The starting design was an 85-residue minibinder that lay with its second helix and third strand against an HTH asnC-type domain-containing protein from Pseudomonadota. All structures and binding changes described here were predicted by computation, and none was checked by experiment.

Target: MKEKRALDRIDQNILSVLQGAGRITNQELAEKVHLSPSSCLTRVRKLEADGCLGQFIGQINLDRLCRYITCIAMVSLEHHRPQDFRTFETFADSLPEVVQCDTVSGGCDFILRIVCADMERYHEVNEMLLNSGAKVVNVKTHVVMTENKKFTGYPLDQLLG

Starting binder: SEAARNYKIIEDIANDPTIVSDDDEEDEDGGYTTQVTLELMDLDGKITIFTMNMRQWKLALPAITEFLFGGLVKFVIIDTKRIPN

Predicted structure:
């Protein structure tokens, strides 16, 4: 997209409600944002069509379900050409245990969030990253000891206001 | 204790000179040695650092898993580095 979509205050409220209540009915949403159900539905469909509203993802509380480890891996490549970055990005995207991958500035090239059942699986993922074809020279990993704050949504009032 | 047993397992593996890595033979470039540095802080704040090749690292994984799930460490840092020969 070349230009960002301009949103009115009603659209901003719709997004704020939806990011915290993805299973809300259109009637309940309309009530919360003070619209008729038909006007609310029209706005939601336009937000979807414009790409402003994406797929809903439920937050899973893994702590209640299983033992797991979370790792933050800082990855450095030997070469920094655009194709080297694309090769690593494509490879990391193919690994389901890599739940997040960011290109960063500073002392490394990528930061990954990796979720595994145990250290044996982490080792396999680490080895796959090292052998990704992108000539990885270093993976420095911090094991997450405590997840103090989960992602619960964007601060839309501040960002869109 | 469980912590002391896991430390001894890792220490014995990291200090065993007969455990050699296959990494150099698997790299088609032949230009790298892979080193794993494991840094652990126990609940008293004591830091221990182990340096291992990839085969030693693989053998140590069960003990490391027990450290994490047993709540026996304050942090774990794993630094995997390819070092040019």
């Amino acid at each position: 997209m070349k230009e960002k979509r301009a949103l009115d205050r009603i659209d901003q409220n719709i997004l704020s409600v939806l990011q915290g209540a993805g299973r809300i009915t259109n009637q309940e949403l309309a009530e919360k944002v003070h619209l008729s159900p038909s006007s609310c539905l029209t706005r939601v469909r336009k937000l979807e069509a414009d790409g402003c509203l994406g797929q809903f993802i439920g937050q899973i509380n893994l702590d209640r379900l299983c033992r797991y480890i979370t790792c933050i891996a800082m990855v450095s490549l030997e070469h920094h050409r655009p194709q080297d970055f694309r090769t690593f990005e494509t490879f990391a995207d193919s690994l389901p245990e890599v739940v997040q991958c960011d290109t960063v500035s500073g002392g490394c090239d990528f930061i990954l969030r990796i979720v595994c059942a145990d250290m044996e699986r982490y080792h396999e993922v680490n080895e796959m990253l090292l052998n990704s074809g992108a000539k990885v020279v270093n993976v420095k990993t911090h094991v997450v000891m405590t997840e103090n704050k989960k992602f619960t949504g964007y601060p839309l009032d501040q960002l869109l206001g | 204790s469980e912590a002391a047993r896991n430390y001894k397992i890792i220490e014995d593996i990291a200090n065993d000179p007969t455990i050699v890595s296959d990494d150099d033979e698997e790299d088609e470039d032949g230009g790298y040695t892979t080193q794993v540095t494991l840094e652990l802080m126990d609940l008293d704040g004591k830091i221990t650092i182990f340096t291992m090749n990839m085969r030693q690292w693989k053998l140590a994984l069960p003990a490391i898993t027990e450290f994490l799930f047993g709540g026996l460490v304050k942090f774990v840092i794993i630094d995997t580095k390819r070092i040019p020969n």

Binder strand 3 paired with a target strand, with backbone hydrogen bonds running from Val76, Ile78, Thr80 and Arg82 to target Val143, Thr141, Val139 and Val137, respectively. On helix 2, Trp57, Leu61, Ile64, Thr65 and Leu68 gathered around target Met119, while Phe69 rested against target Arg67, Tyr68 and Ile69. Each mutant was built from and compared with the parent sequence, meaning the best design at that point. All mutations were in the binder.

Ile78 to Val, in strand 3, was predicted to be tolerated but was not kept. The hydrogen bond to target Thr141 survived the shorter side chain, as expected for a bond between backbones.

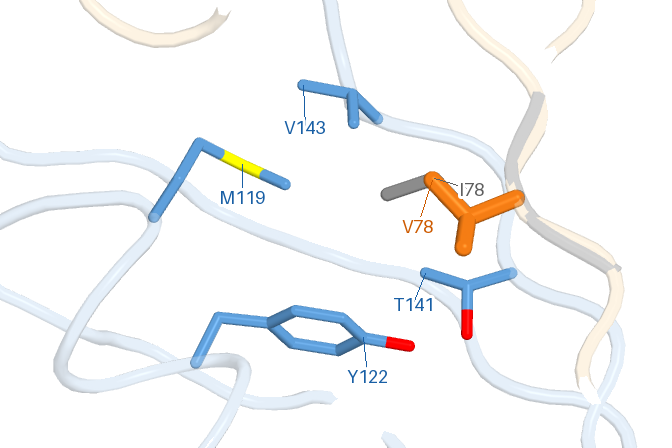
Ile78 to Val, with the old side chain gray, the new one orange, and target Met119, Tyr122, Thr141 and Val143 blue. These views use one predicted model apiece and draw its polar contacts as dashes; the description keeps to bonds found in a majority of the models.

Tyr32 to Lys, in strand 1, left predicted binding about the same. The tyrosine had no lasting contact with the target, whereas lysine formed a salt bridge with target Glu78. The cost of taking water from the charges may have offset their attraction, and Tyr32 stayed.

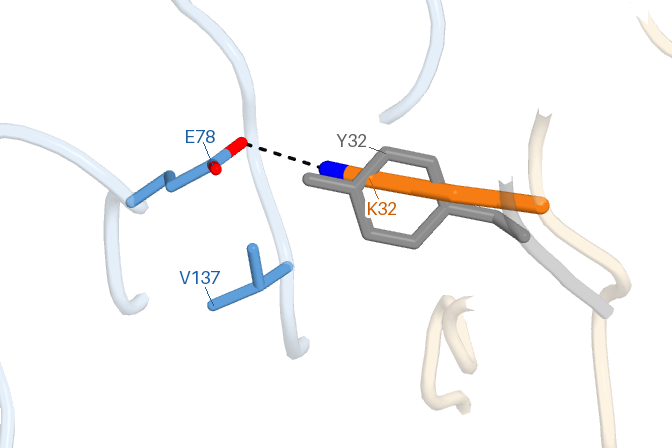
Tyr32 to Lys, shown with target Glu78 and Val137.

Phe75 to Ser with Thr80 to Val, both in strand 3, outperformed the parent sequence in silico and was carried forward. Either residue at 75 only grazed target Met145. Val80 kept the backbone bonds to target Asn138 and Val139 but lacked threonine's hydrogen bond to target Asn126 and, in this model, its contact with Leu130. These contacts did not explain the gain, and neither mutation could be credited alone.

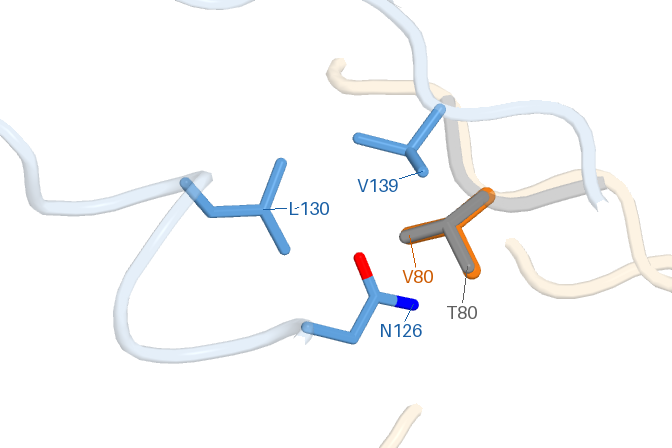
Thr80 to Val beside target Asn126, Leu130 and Val139.

Phe67 to Leu with Leu68 to Ile, in helix 2, was predicted to be advantageous, and both joined the parent sequence. Position 67 made no persistent target contact in either form. Ile68 still touched target Met119 and Val143 but exchanged Met145 for Ile69. Branching nearer the backbone may have suited this nonpolar patch, although the mutation at 67 could also have helped indirectly.

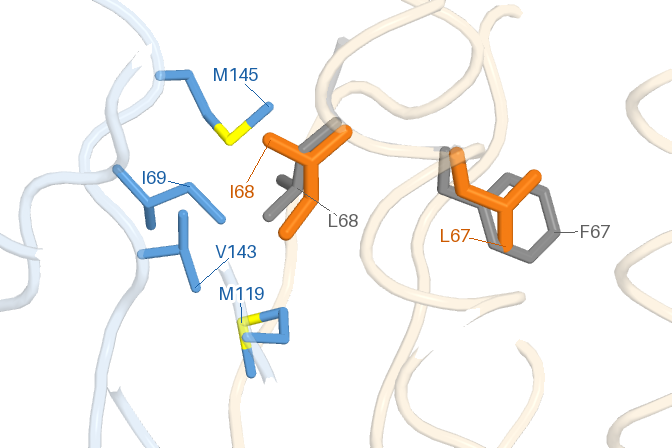
Leu68 to Ile and Phe67 to Leu, with target Ile69, Met119, Val143 and Met145.

Glu25 to Arg, in a loop, with Pro62 to Tyr, in helix 2, was neutral in the calculation and was set aside. Position 25 did not engage the target with either charge. Tyrosine, despite its size, lost the contact that proline had made with target Glu120.

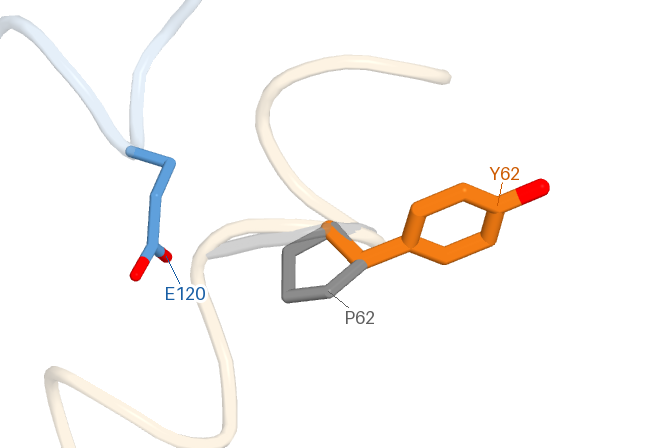
Pro62 to Tyr, shown with target Glu120.

Ile78 to Met with Asp79 to Glu made little difference to the modelled interaction, and neither was retained. The flexible methionine reached target Met119, Tyr122 and Thr141, while glutamate preserved the hydrogen bond to target Asn138 and the contact with Lys140. Binder Trp57 and Ile64 came away from target Met119, so packing may have been redistributed with no net benefit.

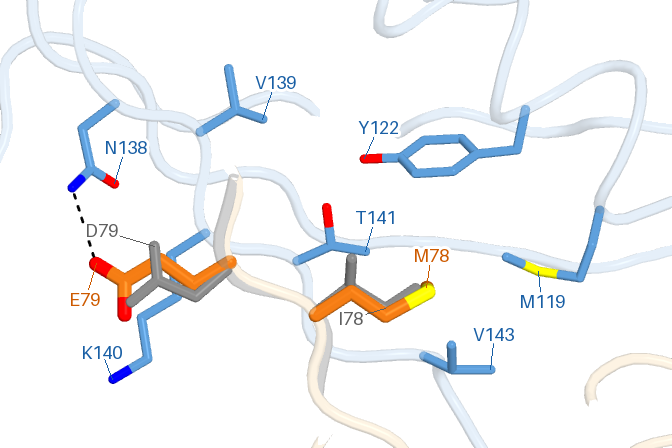
Ile78 to Met and Asp79 to Glu among target Met119, Tyr122, Asn138, Lys140 and Thr141.

Val80 to Ile was predicted to bind about as well as the parent sequence, which stood. The backbone bonds to target Asn138 and Val139 held. Valine touched target Leu130 in the current parent model, and the larger isoleucine did not.

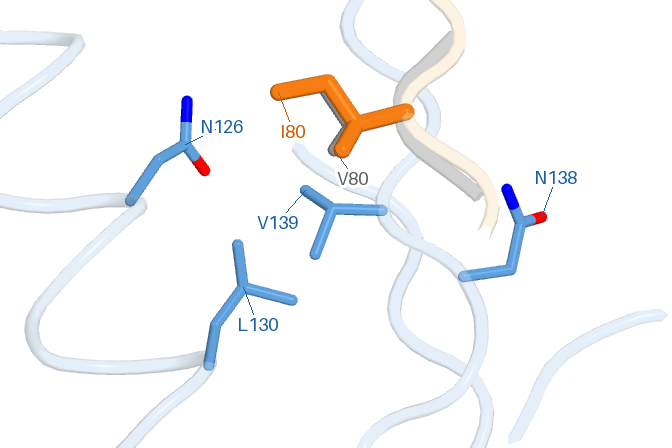
Val80 to Ile near target Asn126, Leu130, Asn138 and Val139.

Ile78 to Leu was predicted to be damaging and was dropped. The backbone bond to target Thr141 remained, but binder Thr65 lost its packing against target Met119, as did binder Ile77 against target Lys140. Binder Met54 also shifted from target His123 to Glu127. Leucine's shape may have unsettled the wider fit in this background, since its own contacts offered no explanation.

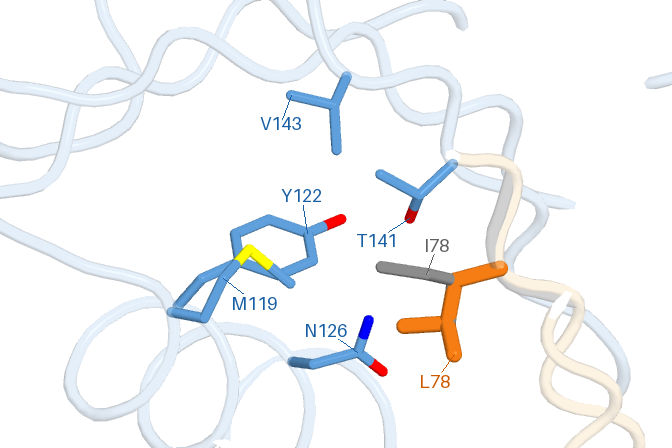
Ile78 to Leu with target Met119, Tyr122, Asn126, Thr141 and Val143.

With Leu61 to Thr, in helix 2, the modelled interaction got stronger, and this mutant became the parent sequence. Leucine had touched target Met119, Glu120 and His123, and the smaller threonine gave up His123. Binder Met54 gained a backbone hydrogen bond to that histidine and packing against target Glu127 and Leu130. Less bulk at 61 may have let this part of the helix settle closer, outweighing the packing that Thr65 and Ile68 lost with target Met119 and the lost hydrogen bond from Thr65 to target Glu120.

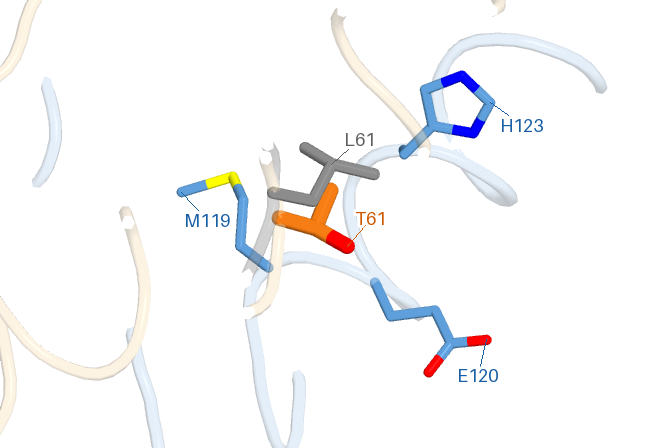
Leu61 to Thr beside target Met119, Glu120 and His123.

Ile68 to Leu with Val80 to Thr, restoring both starting residues, was predicted to be tolerated and was not adopted. Leu68 traded target Ile69 for Met145. Thr80 gave up target Leu130 and added hydrogen bonds to target Asn126 and the Val139 backbone. The result hinted that Ser75 and Leu67 had contributed to the earlier gains, though neither was tested alone.

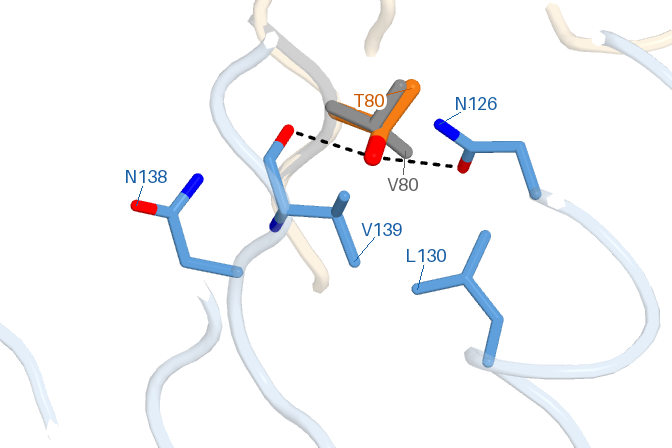
Val80 to Thr with target Asn126, Leu130, Asn138 and Val139.

Phe69 to Val, in helix 2, performed much like the parent sequence in silico, so Phe69 remained. Valine still reached target Arg67 but no longer Tyr68 or Ile69, suggesting that the ring's broader coverage added little.

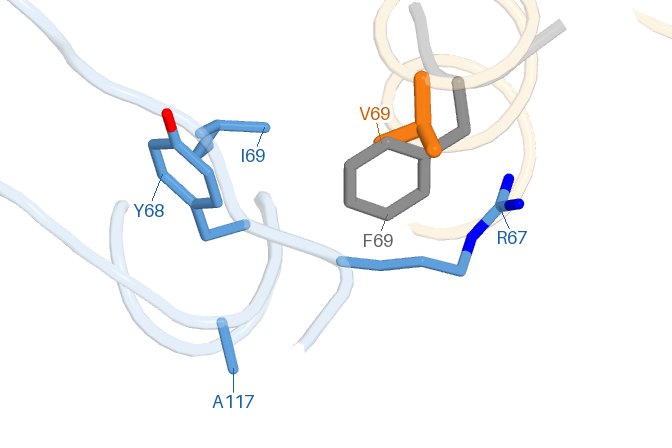
Phe69 to Val near target Arg67, Tyr68, Ile69 and Ala117.

Met54 to Arg with Thr61 to Leu was disfavored by the calculation and discarded. Arginine formed a salt bridge with target Glu127 but lost methionine's packing and the backbone bond to target His123. With Leu61, the earlier contacts around target Met119 and Glu120 returned, while binder Trp57 lost target Tyr122, His123 and Asn126. Undoing Thr61 probably accounted for some of the decline, leaving arginine's share uncertain.

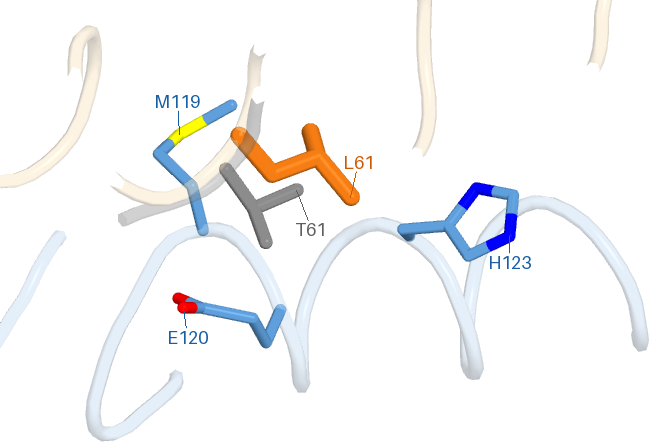
Thr61 to Leu, shown with target Met119, Glu120 and His123.

Ile78 to Leu with Val80 to Leu left predicted binding essentially unchanged and was not taken forward. Leu78 added target Tyr122, and Leu80 lay against target Asn126 and Val139 in place of Leu130. Because Leu78 alone had underperformed earlier, either Leu80 or the newer Thr61 background may have accommodated it.

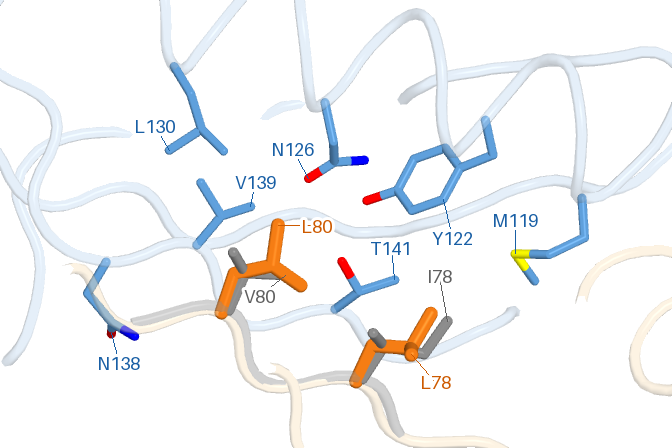
Val80 to Leu and Ile78 to Leu among target Met119, Tyr122, Asn126, Leu130, Val139 and Thr141.

Lys58 to Leu, in helix 2, was neither favored nor disfavored by the calculation, and lysine stayed. Both side chains leaned on target His123, suggesting that this contact did not depend on a positive charge.

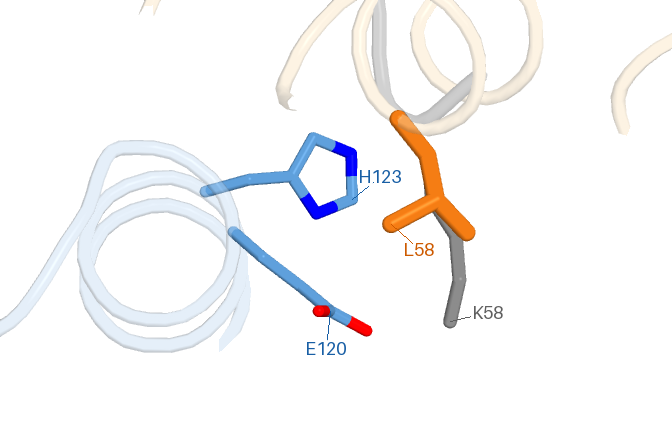
Lys58 to Leu beside target Glu120 and His123.

Trp57 to Phe, in helix 2, was predicted to bind far worse and was rejected. Tryptophan had spanned target Met119, Tyr122, His123 and Asn126, whereas phenylalanine reached only His123. Binder Met54 also lost its bond to target His123 and its contact with Leu130, and binder Thr61 lost target Glu120. The broad indole ring seemed both to cover the target helix and to hold its neighbors in position.

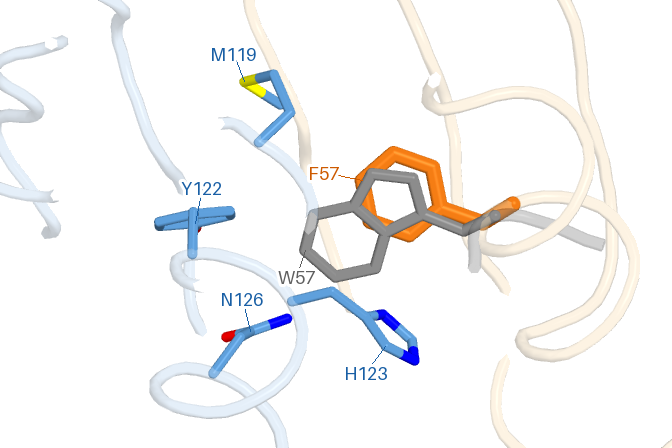
Trp57 to Phe with target Met119, Tyr122, His123 and Asn126.

Lys58 to Arg with Val80 to Leu was predicted to be tolerated, and the parent sequence stood. Arginine kept target His123 and added a salt bridge to target Glu120, while Leu80 again exchanged target Leu130 for Asn126 and Val139. As at position 32, a new charge pair came with no evident advantage.

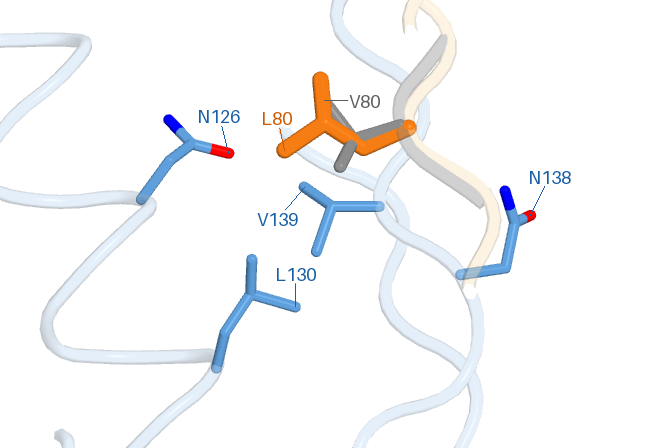
Val80 to Leu near target Asn126, Leu130, Asn138 and Val139.

Trp57 to Phe with Thr61 to Leu underperformed in silico and was not kept. Phe57 again touched only target His123, and binder Met54 lost the same contacts as with Phe57 alone. The decline was smaller this time, perhaps because Leu61, against target Met119, Glu120 and His123, partly filled the space left by tryptophan. The preferred size at 61 may therefore depend on the residue at 57.

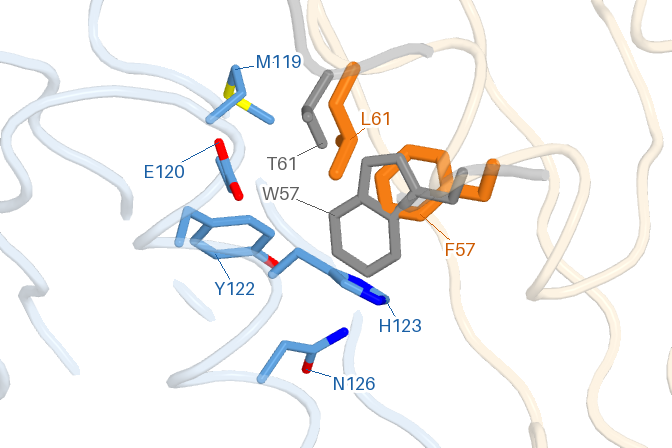
Thr61 to Leu and Trp57 to Phe with target Met119, Glu120, Tyr122, His123 and Asn126.

The best design overall carried Leu61 to Thr, Phe67 to Leu, Leu68 to Ile, Phe75 to Ser and Thr80 to Val. It was predicted to bind far better than the start, and its interface was modelled with confidence.

Final binder: SEAARNYKIIEDIANDPTIVSDDDEEDEDGGYTTQVTLELMDLDGKITIFTMNMRQWKLATPAITELIFGGLVKSVIIDVKRIPN

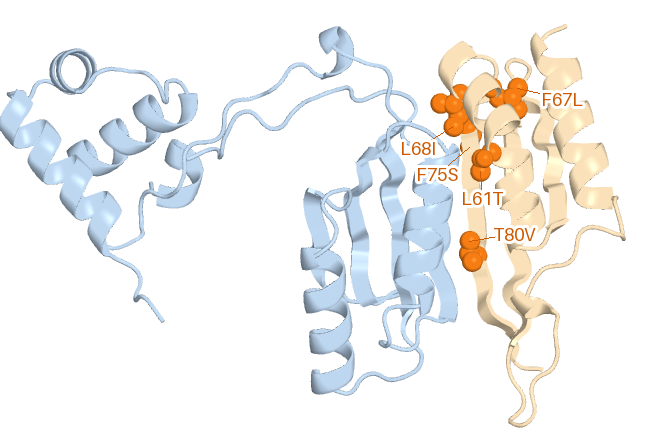
The whole final complex, with the target pale blue, the binder pale orange, and side chains that differ from the start as orange spheres.

The predictions favored a binder that paired its strand with target Val137 to Val143 and covered the target helix from Met119 to Leu130. The clearest preferences were a large tryptophan ring at binder position 57 and, alongside it, a small threonine at 61, with Met54 lying against target His123, Glu127 and Leu130. Ser75 with Val80, and Leu67 with Ile68, were favored as pairs. Along the strand, backbone bonds from positions 76, 78, 80 and 82 held the register, and position 80 accepted valine, isoleucine, leucine or threonine in the backgrounds tried. The calculations argued against shrinking Trp57, returning leucine to 61 beside that tryptophan, or introducing Leu78 on its own, and they showed no clear reward for extra salt bridges.